Client: The target is a NUDIX domain-containing protein from Ferrimicrobium: MPGIVATSSRPETLQMAVSAIVIWRNQLLLVRRSPPIPEQWAPPGGKVNPGEHLLMALRRETREEIGVALNPVRFVAELELHMRAKRYVLVAFLCDIMLEPERLNAATDALETRWLSLENARRLPLAPGVHDVLDRLTLR

The starting nanobody, numbered sequentially, is: QVQLVESGGGLVQVGGSLRLSCVVSGSISDPYLVGWYRQAPGKRREMVADITLRSITNYAGSVKGRFTISRDNAKKTSYLQMNNVKPEDTGVYYCRLLSEGDYWGQGTQVTVSS

Co-folded model of the target and the binder:
Amino acid sequence: MPGIVATSSRPETLQMAVSAIVIWRNQLLLVRRSPPIPEQWAPPGGKVNPGEHLLMALRRETREEIGVALNPVRFVAELELHMRAKRYVLVAFLCDIMLEPERLNAATDALETRWLSLENARRLPLAPGVHDVLDRLTLR
Amino acid sequence: QVQLVESGGGLVQVGGSLRLSCVVSGSISDPYLVGWYRQAPGKRREMVADITLRSITNYAGSVKGRFTISRDNAKKTSYLQMNNVKPEDTGVYYCRLLSEGDYWGQGTQVTVSS
């Protein structure tokens, strides 16, 4: 697709990341991230490995964090984030959930999970980009 | 409502070429992800190729170098160019769009004969 990038005078590391938006009975699933920096909450997800398909990353990260590999049902947003001189592209999908929430507590990589209304979720210290994703979710 | 219509399937000789098309009808934004999947008899449906709005392509290892995916957003169409086809390429090919929803076509049969 020509013309997407106007110029690039310096190659930089572009880190792709995926985010699984999971909603059950009007509650959003959030996972608490480990410090070293202040506690932050985000939907399940993480970085896409080199050579990894973004939907495979979505399944891997959800399996690791909440014990269930999820598939997307809707594209929500793609956001470019700039943090500490790195460029990240976060791709968020609404994901279908086939299990009741109590069966999601077996994940070994998540420190803590919470189910919250969108109103209460916005009151948590959210990871970069998450507010924007939630805004796009509620608009459409 | 959104509908996907595949075309271009049929019988093709080993080593030959075939081009599949998927036309999207209905009111929809440019899809974030457009892809082609296939299912051989008795096997699970597998990804063949897909392409994102950023023009990032992915191919199954079994088709890399032989198949090419492309999209024409103005025509609401995606294409799968199949070159140097092999017997294992036989199956039903499905178009997929991931956008405001996860949409799938009805499938088109590709049969590779010796």

Consultant: All structures and binding effects discussed here are computed predictions rather than laboratory measurements.

Client: What does p.Tyr32Phe + p.Ser55Glu + p.Arg96Tyr + p.Asp102Glu do to the starting nanobody?

Consultant: It brings a large predicted loss, with no reliable docking. In CDR1, Tyr32 lies against target Phe75, Glu78 and Val91 and hydrogen-bonds to Glu78, which phenylalanine, lacking the hydroxyl, cannot do. That may contribute, but the substitutions cannot be separated. The starting design remains the template, our running best.

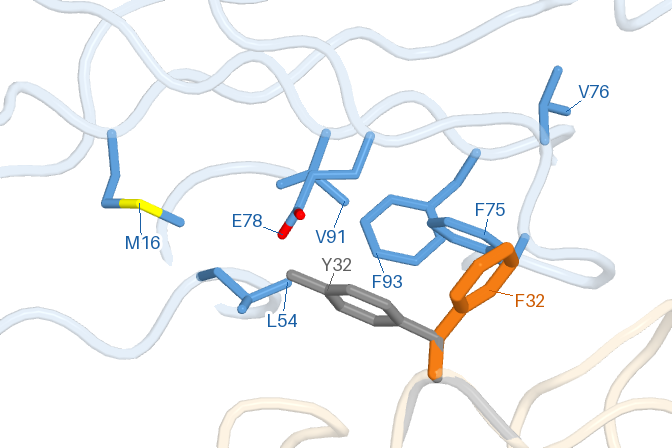
Binder p.Tyr32Phe on the template's pose near target Phe75, Glu78 and Val91, with the old side chain gray, the new orange and target residues blue. In every panel, a dashed line is a polar contact in that particular model; the text goes by what most predictions agree on, which may be fewer bonds.

Client: How does p.Arg54Leu + p.Ser99Ala fare?

Consultant: Predicted binding is weaker, so neither is kept. In CDR2, Leu54 still touches target Glu78 and Val89, but a backbone hydrogen bond replaces arginine's salt bridge to Glu78. Ala99 preserves the backbone bond to target Phe75. The binder shifts, and Tyr32 loses its bond to Glu78; the new contacts apparently do not compensate.

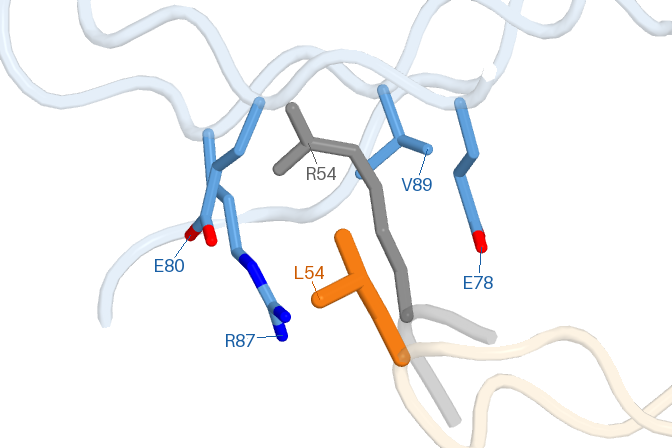
Binder p.Arg54Leu near target Glu78 and Val89, with the old binder overlaid on the new pose.

Client: And p.Tyr32Lys + p.Leu53Arg + p.Arg54Tyr + p.Ser55Tyr?

Consultant: That is predicted to be very harmful, leaving no trustworthy pose. Binder Tyr32 and Arg54, both polar partners of target Glu78, are replaced together, while positions 53 and 55 have no stable contact to lose. Disturbing the Glu78 site is a plausible cause.

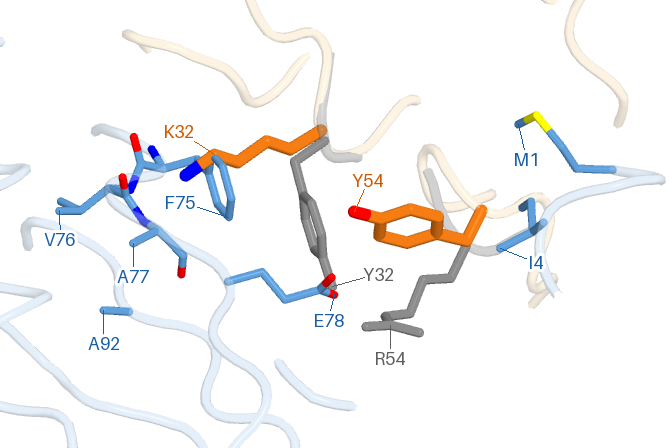
Binder p.Arg54Tyr + p.Tyr32Lys on the template's pose, near target Phe75 and Glu78.

Client: What about p.Arg54Lys + p.Ser55Leu + p.Leu98Val + p.Ser99Leu?

Consultant: It is far inferior by the score, and its placement is uncertain. The template's CDR3 sets Leu98 against target Leu55, Pro72, Arg74 and Phe93. Shorter valine may underfill that largely hydrophobic patch, though any of the other changes could matter.

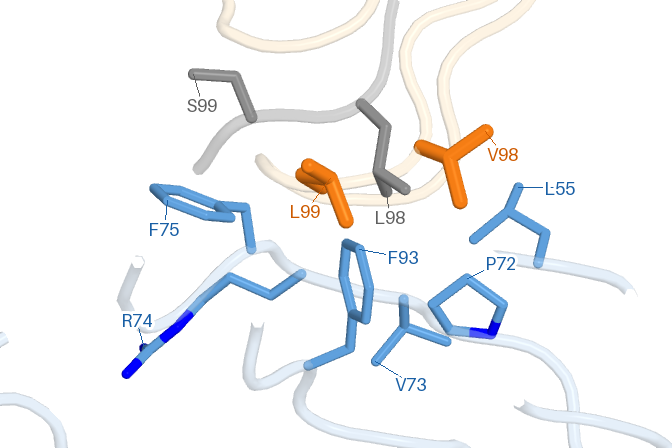
Binder p.Leu98Val + p.Ser99Leu on the template's pose, near target Leu55, Phe75 and Phe93.

Client: What happens with p.Leu53Ser + p.Arg54Ser + p.Arg96Leu + p.Ser99Val?

Consultant: Predicted binding is much weaker, with no convincing complex. Serine offers neither the charge nor the reach of binder Arg54 toward target Glu78 and Val89. Valine also adds branching where binder Ser99 bonds to the target backbone. Either might hurt.

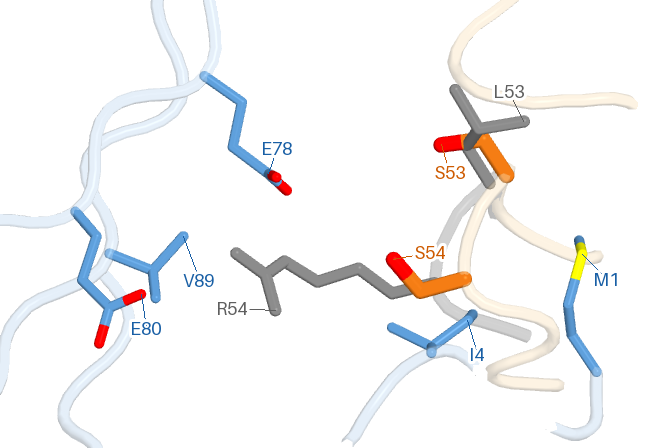
Binder p.Arg54Ser + p.Leu53Ser on the template's pose, near target Glu78 and Val89.

Client: How about p.Arg54Leu + p.Ile56Tyr + p.Asn58Phe + p.Glu100Asp?

Consultant: This is a predicted gain and becomes the template. Binder Ile56 has no lasting contact, whereas Tyr56 covers Leu14, Met16 and Val89 on the target's strands and hydrogen-bonds to Glu80. Binder Phe58 extends asparagine's contact with target His53 to Met16 and Leu54. The binder's own Leu54 rests on target Glu78 and Glu80, while Asp100 stays peripheral. The pose moves, pulling binder Tyr32 off Glu78.

Since p.Arg54Leu also appears in a losing trial, the new rings, burying hydrophobic surface, are the likelier source of the gain, though neither is isolated.

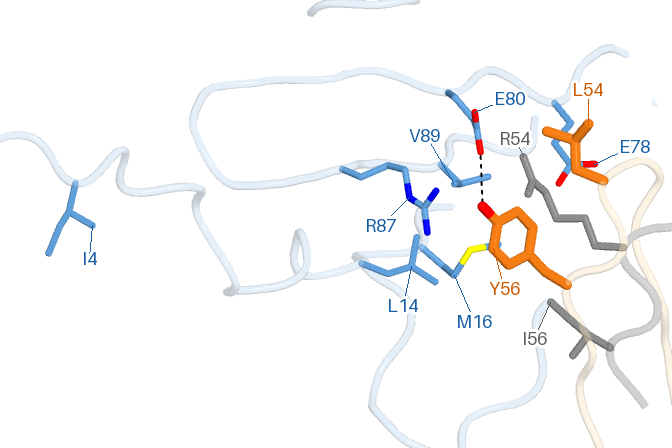
Binder p.Arg54Leu + p.Ile56Tyr near target Leu14, Met16, Glu78, Glu80 and Val89.

Client: What comes of p.Phe58Met + p.Asp102Met?

Consultant: The pair is inferior by the score and is dropped. Binder Met58 keeps target His53 and Leu54 but loses Met16, and position 102 only grazes the target either way. A flat ring may fit this surface better than a flexible chain.

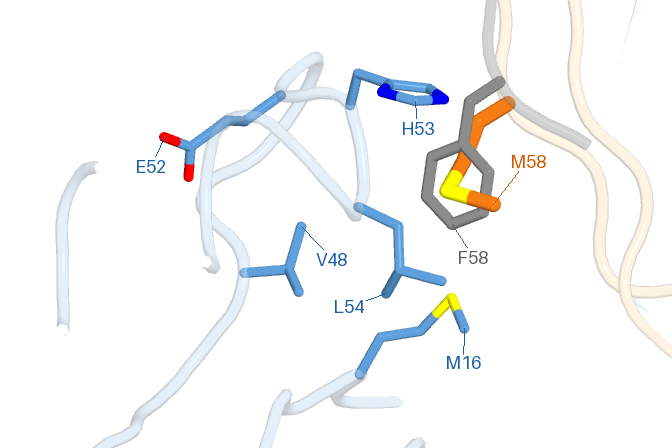
Binder p.Phe58Met near target Met16, His53 and Leu54.

Client: And p.Leu53Ser + p.Tyr59Ser?

Consultant: That is predicted to be harmless, with no clear benefit, so the template stays. Binder position 53 bonds to target Glu78 through its backbone, which serine supplies equally well. Position 59 makes no consistent contact in either form.

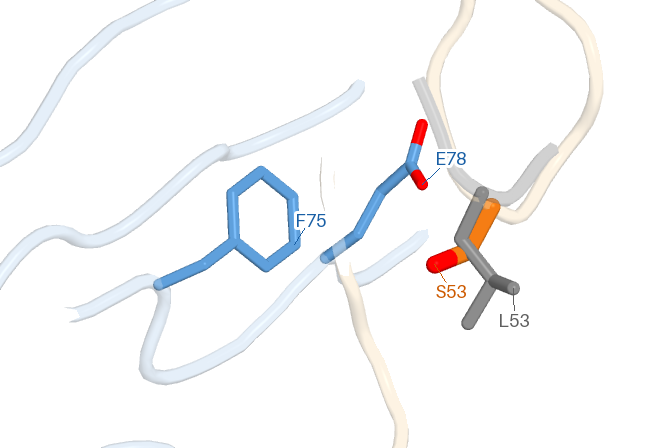
Binder p.Leu53Ser near target Phe75 and Glu78.

Client: What does p.Leu53Ala + p.Asp100Glu do?

Consultant: Predicted binding is essentially unchanged, and neither is adopted. Binder Ala53 also keeps the backbone bond to target Glu78, suggesting that the side chain matters little here. Either acid at position 100 merely brushes target Arg74.

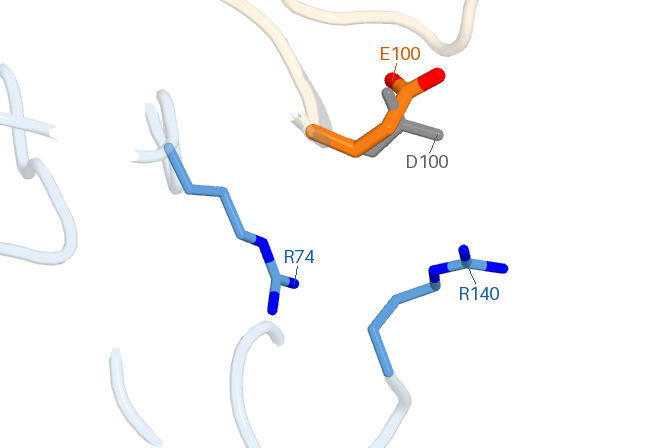
Binder p.Asp100Glu near target Arg74 and Arg140.

Client: How does p.Asp50Gly + p.Phe58Met + p.Tyr59Trp + p.Gly101Ser turn out?

Consultant: It is a large predicted loss, without a dependable pose. The binder again gives up the Phe58 ring beside target His53, but the other replaced residues have little or no contact. Adding and removing glycine might alter the loop shapes; the contacts alone don't explain so steep a fall.

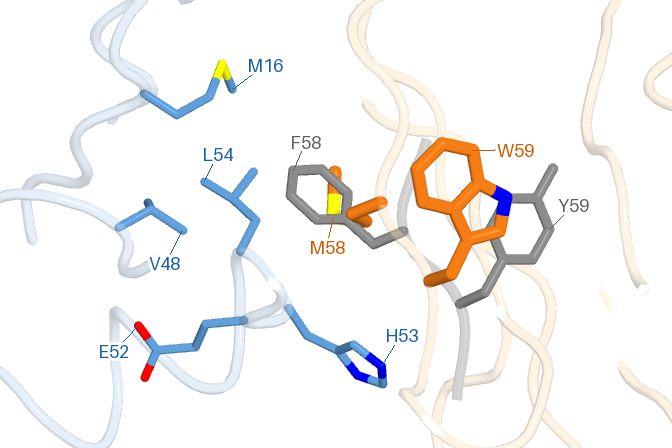
Binder p.Phe58Met + p.Tyr59Trp near target Met16, His53 and Leu54.

Client: What about p.Asp30Asn + p.Ser99Ala?

Consultant: The variant is about level by the score, so the template stands. Binder position 30 loses only a glancing touch on target Arg140. Ala99 retains the backbone bond to target Phe75, so serine's hydroxyl appears dispensable.

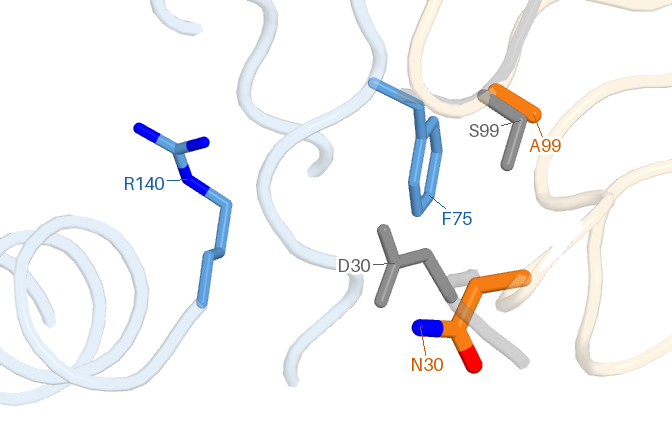
Binder p.Ser99Ala + p.Asp30Asn near target Phe75 and Arg140.

Client: And p.Pro31Asn + p.Leu98Ile?

Consultant: These are predicted to be helpful, and both enter the template. Binder Asn31 lies against target Phe75, as proline does. Ile98 keeps target Pro72, Arg74 and Phe93 but trades Val73 for Phe75, which binder Leu53 now reaches too. Fuller burial of that hydrophobic ring may explain the gain, though the credit cannot be divided.

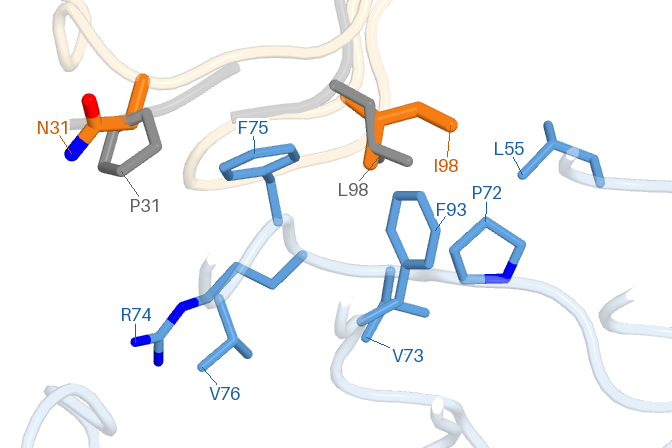
Binder p.Leu98Ile + p.Pro31Asn near target Pro72, Arg74, Phe75 and Phe93.

Client: What follows from p.Leu33Tyr + p.Ser99Ala?

Consultant: Predicted binding is stronger, and this becomes the template. Binder Tyr33 keeps leucine's contacts with the target's helical Leu54 and Leu55 and with Phe93, and adds Phe75. Ala99 holds the same backbone bond. Because p.Ser99Ala makes little difference alongside p.Asp30Asn, the larger ring spanning helix and strands probably drives the gain. Meanwhile, binder Phe58 moves from target Met16 and Leu54 toward Gly51 and Glu52.

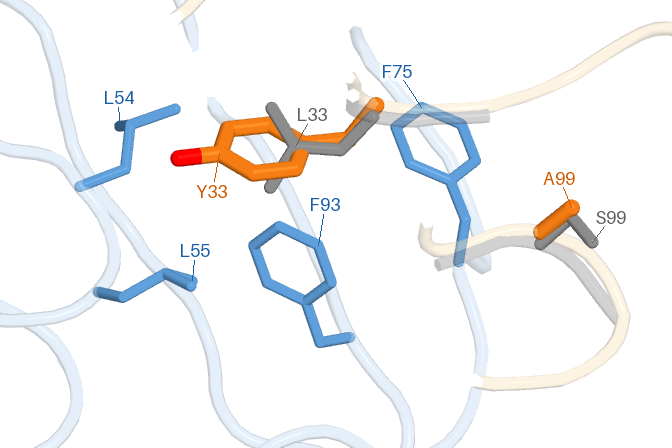
Binder p.Leu33Tyr + p.Ser99Ala near target Leu54, Leu55, Phe75 and Phe93.

Client: How does p.Thr52Lys + p.Leu54Ile compare?

Consultant: It is predicted to be very harmful and is discarded. Binder Thr52 hydrogen-bonds to target Glu78; lysine touches that acid but forms no such bond, despite its positive charge. Binder Ile54 keeps its backbone bond but loses target Glu80, and Tyr56 loses its hold on Glu80 too. A long lysine, a differently branched isoleucine or both may disrupt this close fit.

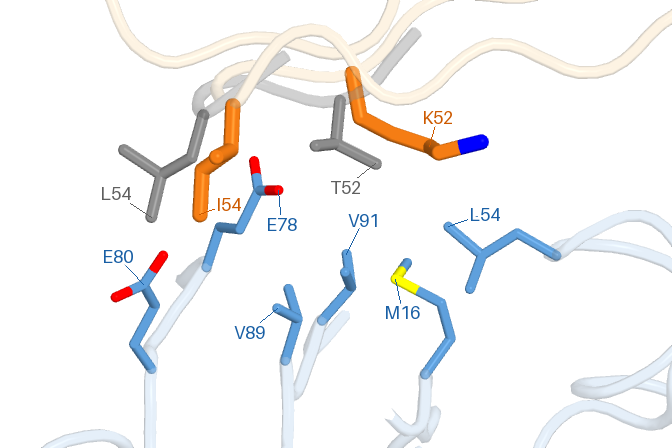
Binder p.Leu54Ile + p.Thr52Lys near target Leu54, Glu78 and Glu80.

Client: What about p.Ile98Trp + p.Gly101Ile?

Consultant: That gives a predicted loss, so the template is unchanged. Binder Trp98 still meets target Leu55, Pro72 and Phe93 and adds Val73, but gives up Arg74 and Phe75. Position 101 stays marginal. Tryptophan may be too bulky to settle where isoleucine does.

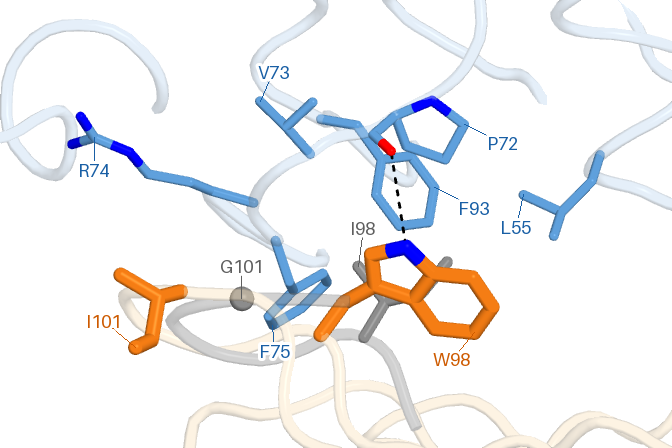
Binder p.Ile98Trp + p.Gly101Ile near target Leu55, Pro72, Arg74, Phe75 and Phe93.

Client: And p.Tyr32His + p.Tyr56Thr + p.Ile98Lys + p.Asp100Pro?

Consultant: This is far inferior by the score, with no credible docking. Threonine cannot match binder Tyr56's reach over target Leu14, Met16, Val89 and Glu80. Lys98 would bring a charge into the hydrophobic patch beside target Arg74, and proline could constrain CDR3. Any of these may contribute.

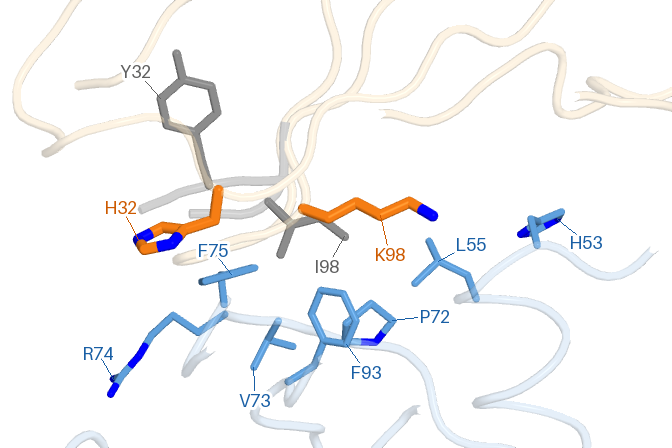
Binder p.Ile98Lys + p.Tyr32His on the template's pose, near target Leu55, Arg74, Phe75 and Phe93.

Client: What does p.Tyr32Leu + p.Asp102Gln do?

Consultant: It yields no clear predicted gain or loss and is not kept. Binder Leu32 rests on target Phe75, which Tyr32 now only skims, and Gln102 gains a backbone bond to target Val73. The contacts don't explain why these additions bring no benefit.

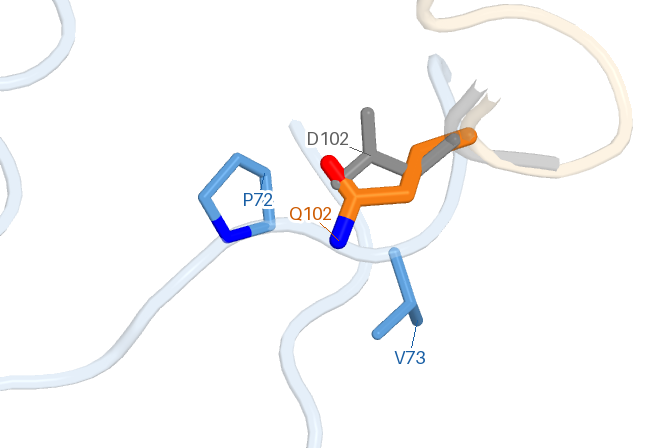
Binder p.Asp102Gln near target Pro72 and Val73.

Client: Which design is best overall?

Consultant: The one carrying p.Pro31Asn + p.Leu33Tyr + p.Arg54Leu + p.Ile56Tyr + p.Asn58Phe + p.Leu98Ile + p.Ser99Ala + p.Glu100Asp. Its predicted binding is much stronger than the starting design's, and its interface is modelled with confidence.

Its sequence is: QVQLVESGGGLVQVGGSLRLSCVVSGSISDNYYVGWYRQAPGKRREMVADITLLSYTFYAGSVKGRFTISRDNAKKTSYLQMNNVKPEDTGVYYCRLIADGDYWGQGTQVTVSS

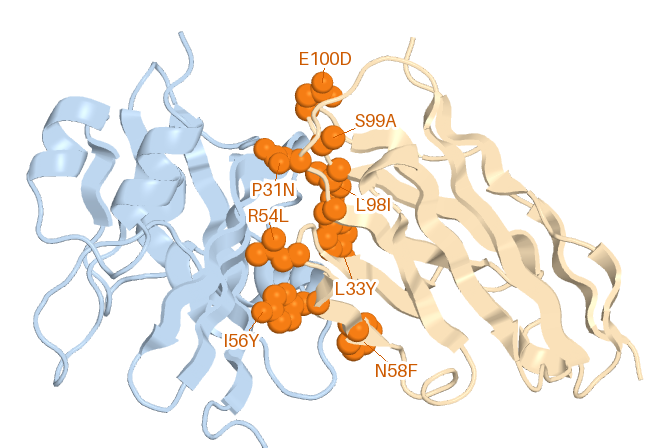
The final complex, with the target pale blue, the binder pale orange and side chains that differ from the start as orange spheres.

Client: So what does this target want from a binder?

Consultant: The predictions favor covering its hydrophobic patches with well-fitted side chains. Around target Leu55, Phe75 and Phe93, that means an aromatic tyrosine at binder position 33 and a medium-sized aliphatic residue such as isoleucine at 98. Tyrosine at 56 offers a ring for target Leu14, Met16 and Val89 and a hydroxyl for Glu80, while phenylalanine at 58 suits the loop around target His53.

Target Glu78 is served by the compact, polar binder Thr52 and the backbone of binder residues 53 and 54, so a salt bridge appears unnecessary. Binder position 99 bonds to target Phe75 through its backbone, with either serine or alanine. Positions 32 and 53 tolerate some change in this pose.

The predictions argue against tryptophan or a charge at binder position 98, giving up the rings at 56 and 58, and pairing lysine at 52 with isoleucine at 54. Each warning rests on combined substitutions, so the blame on any one residue remains an inference.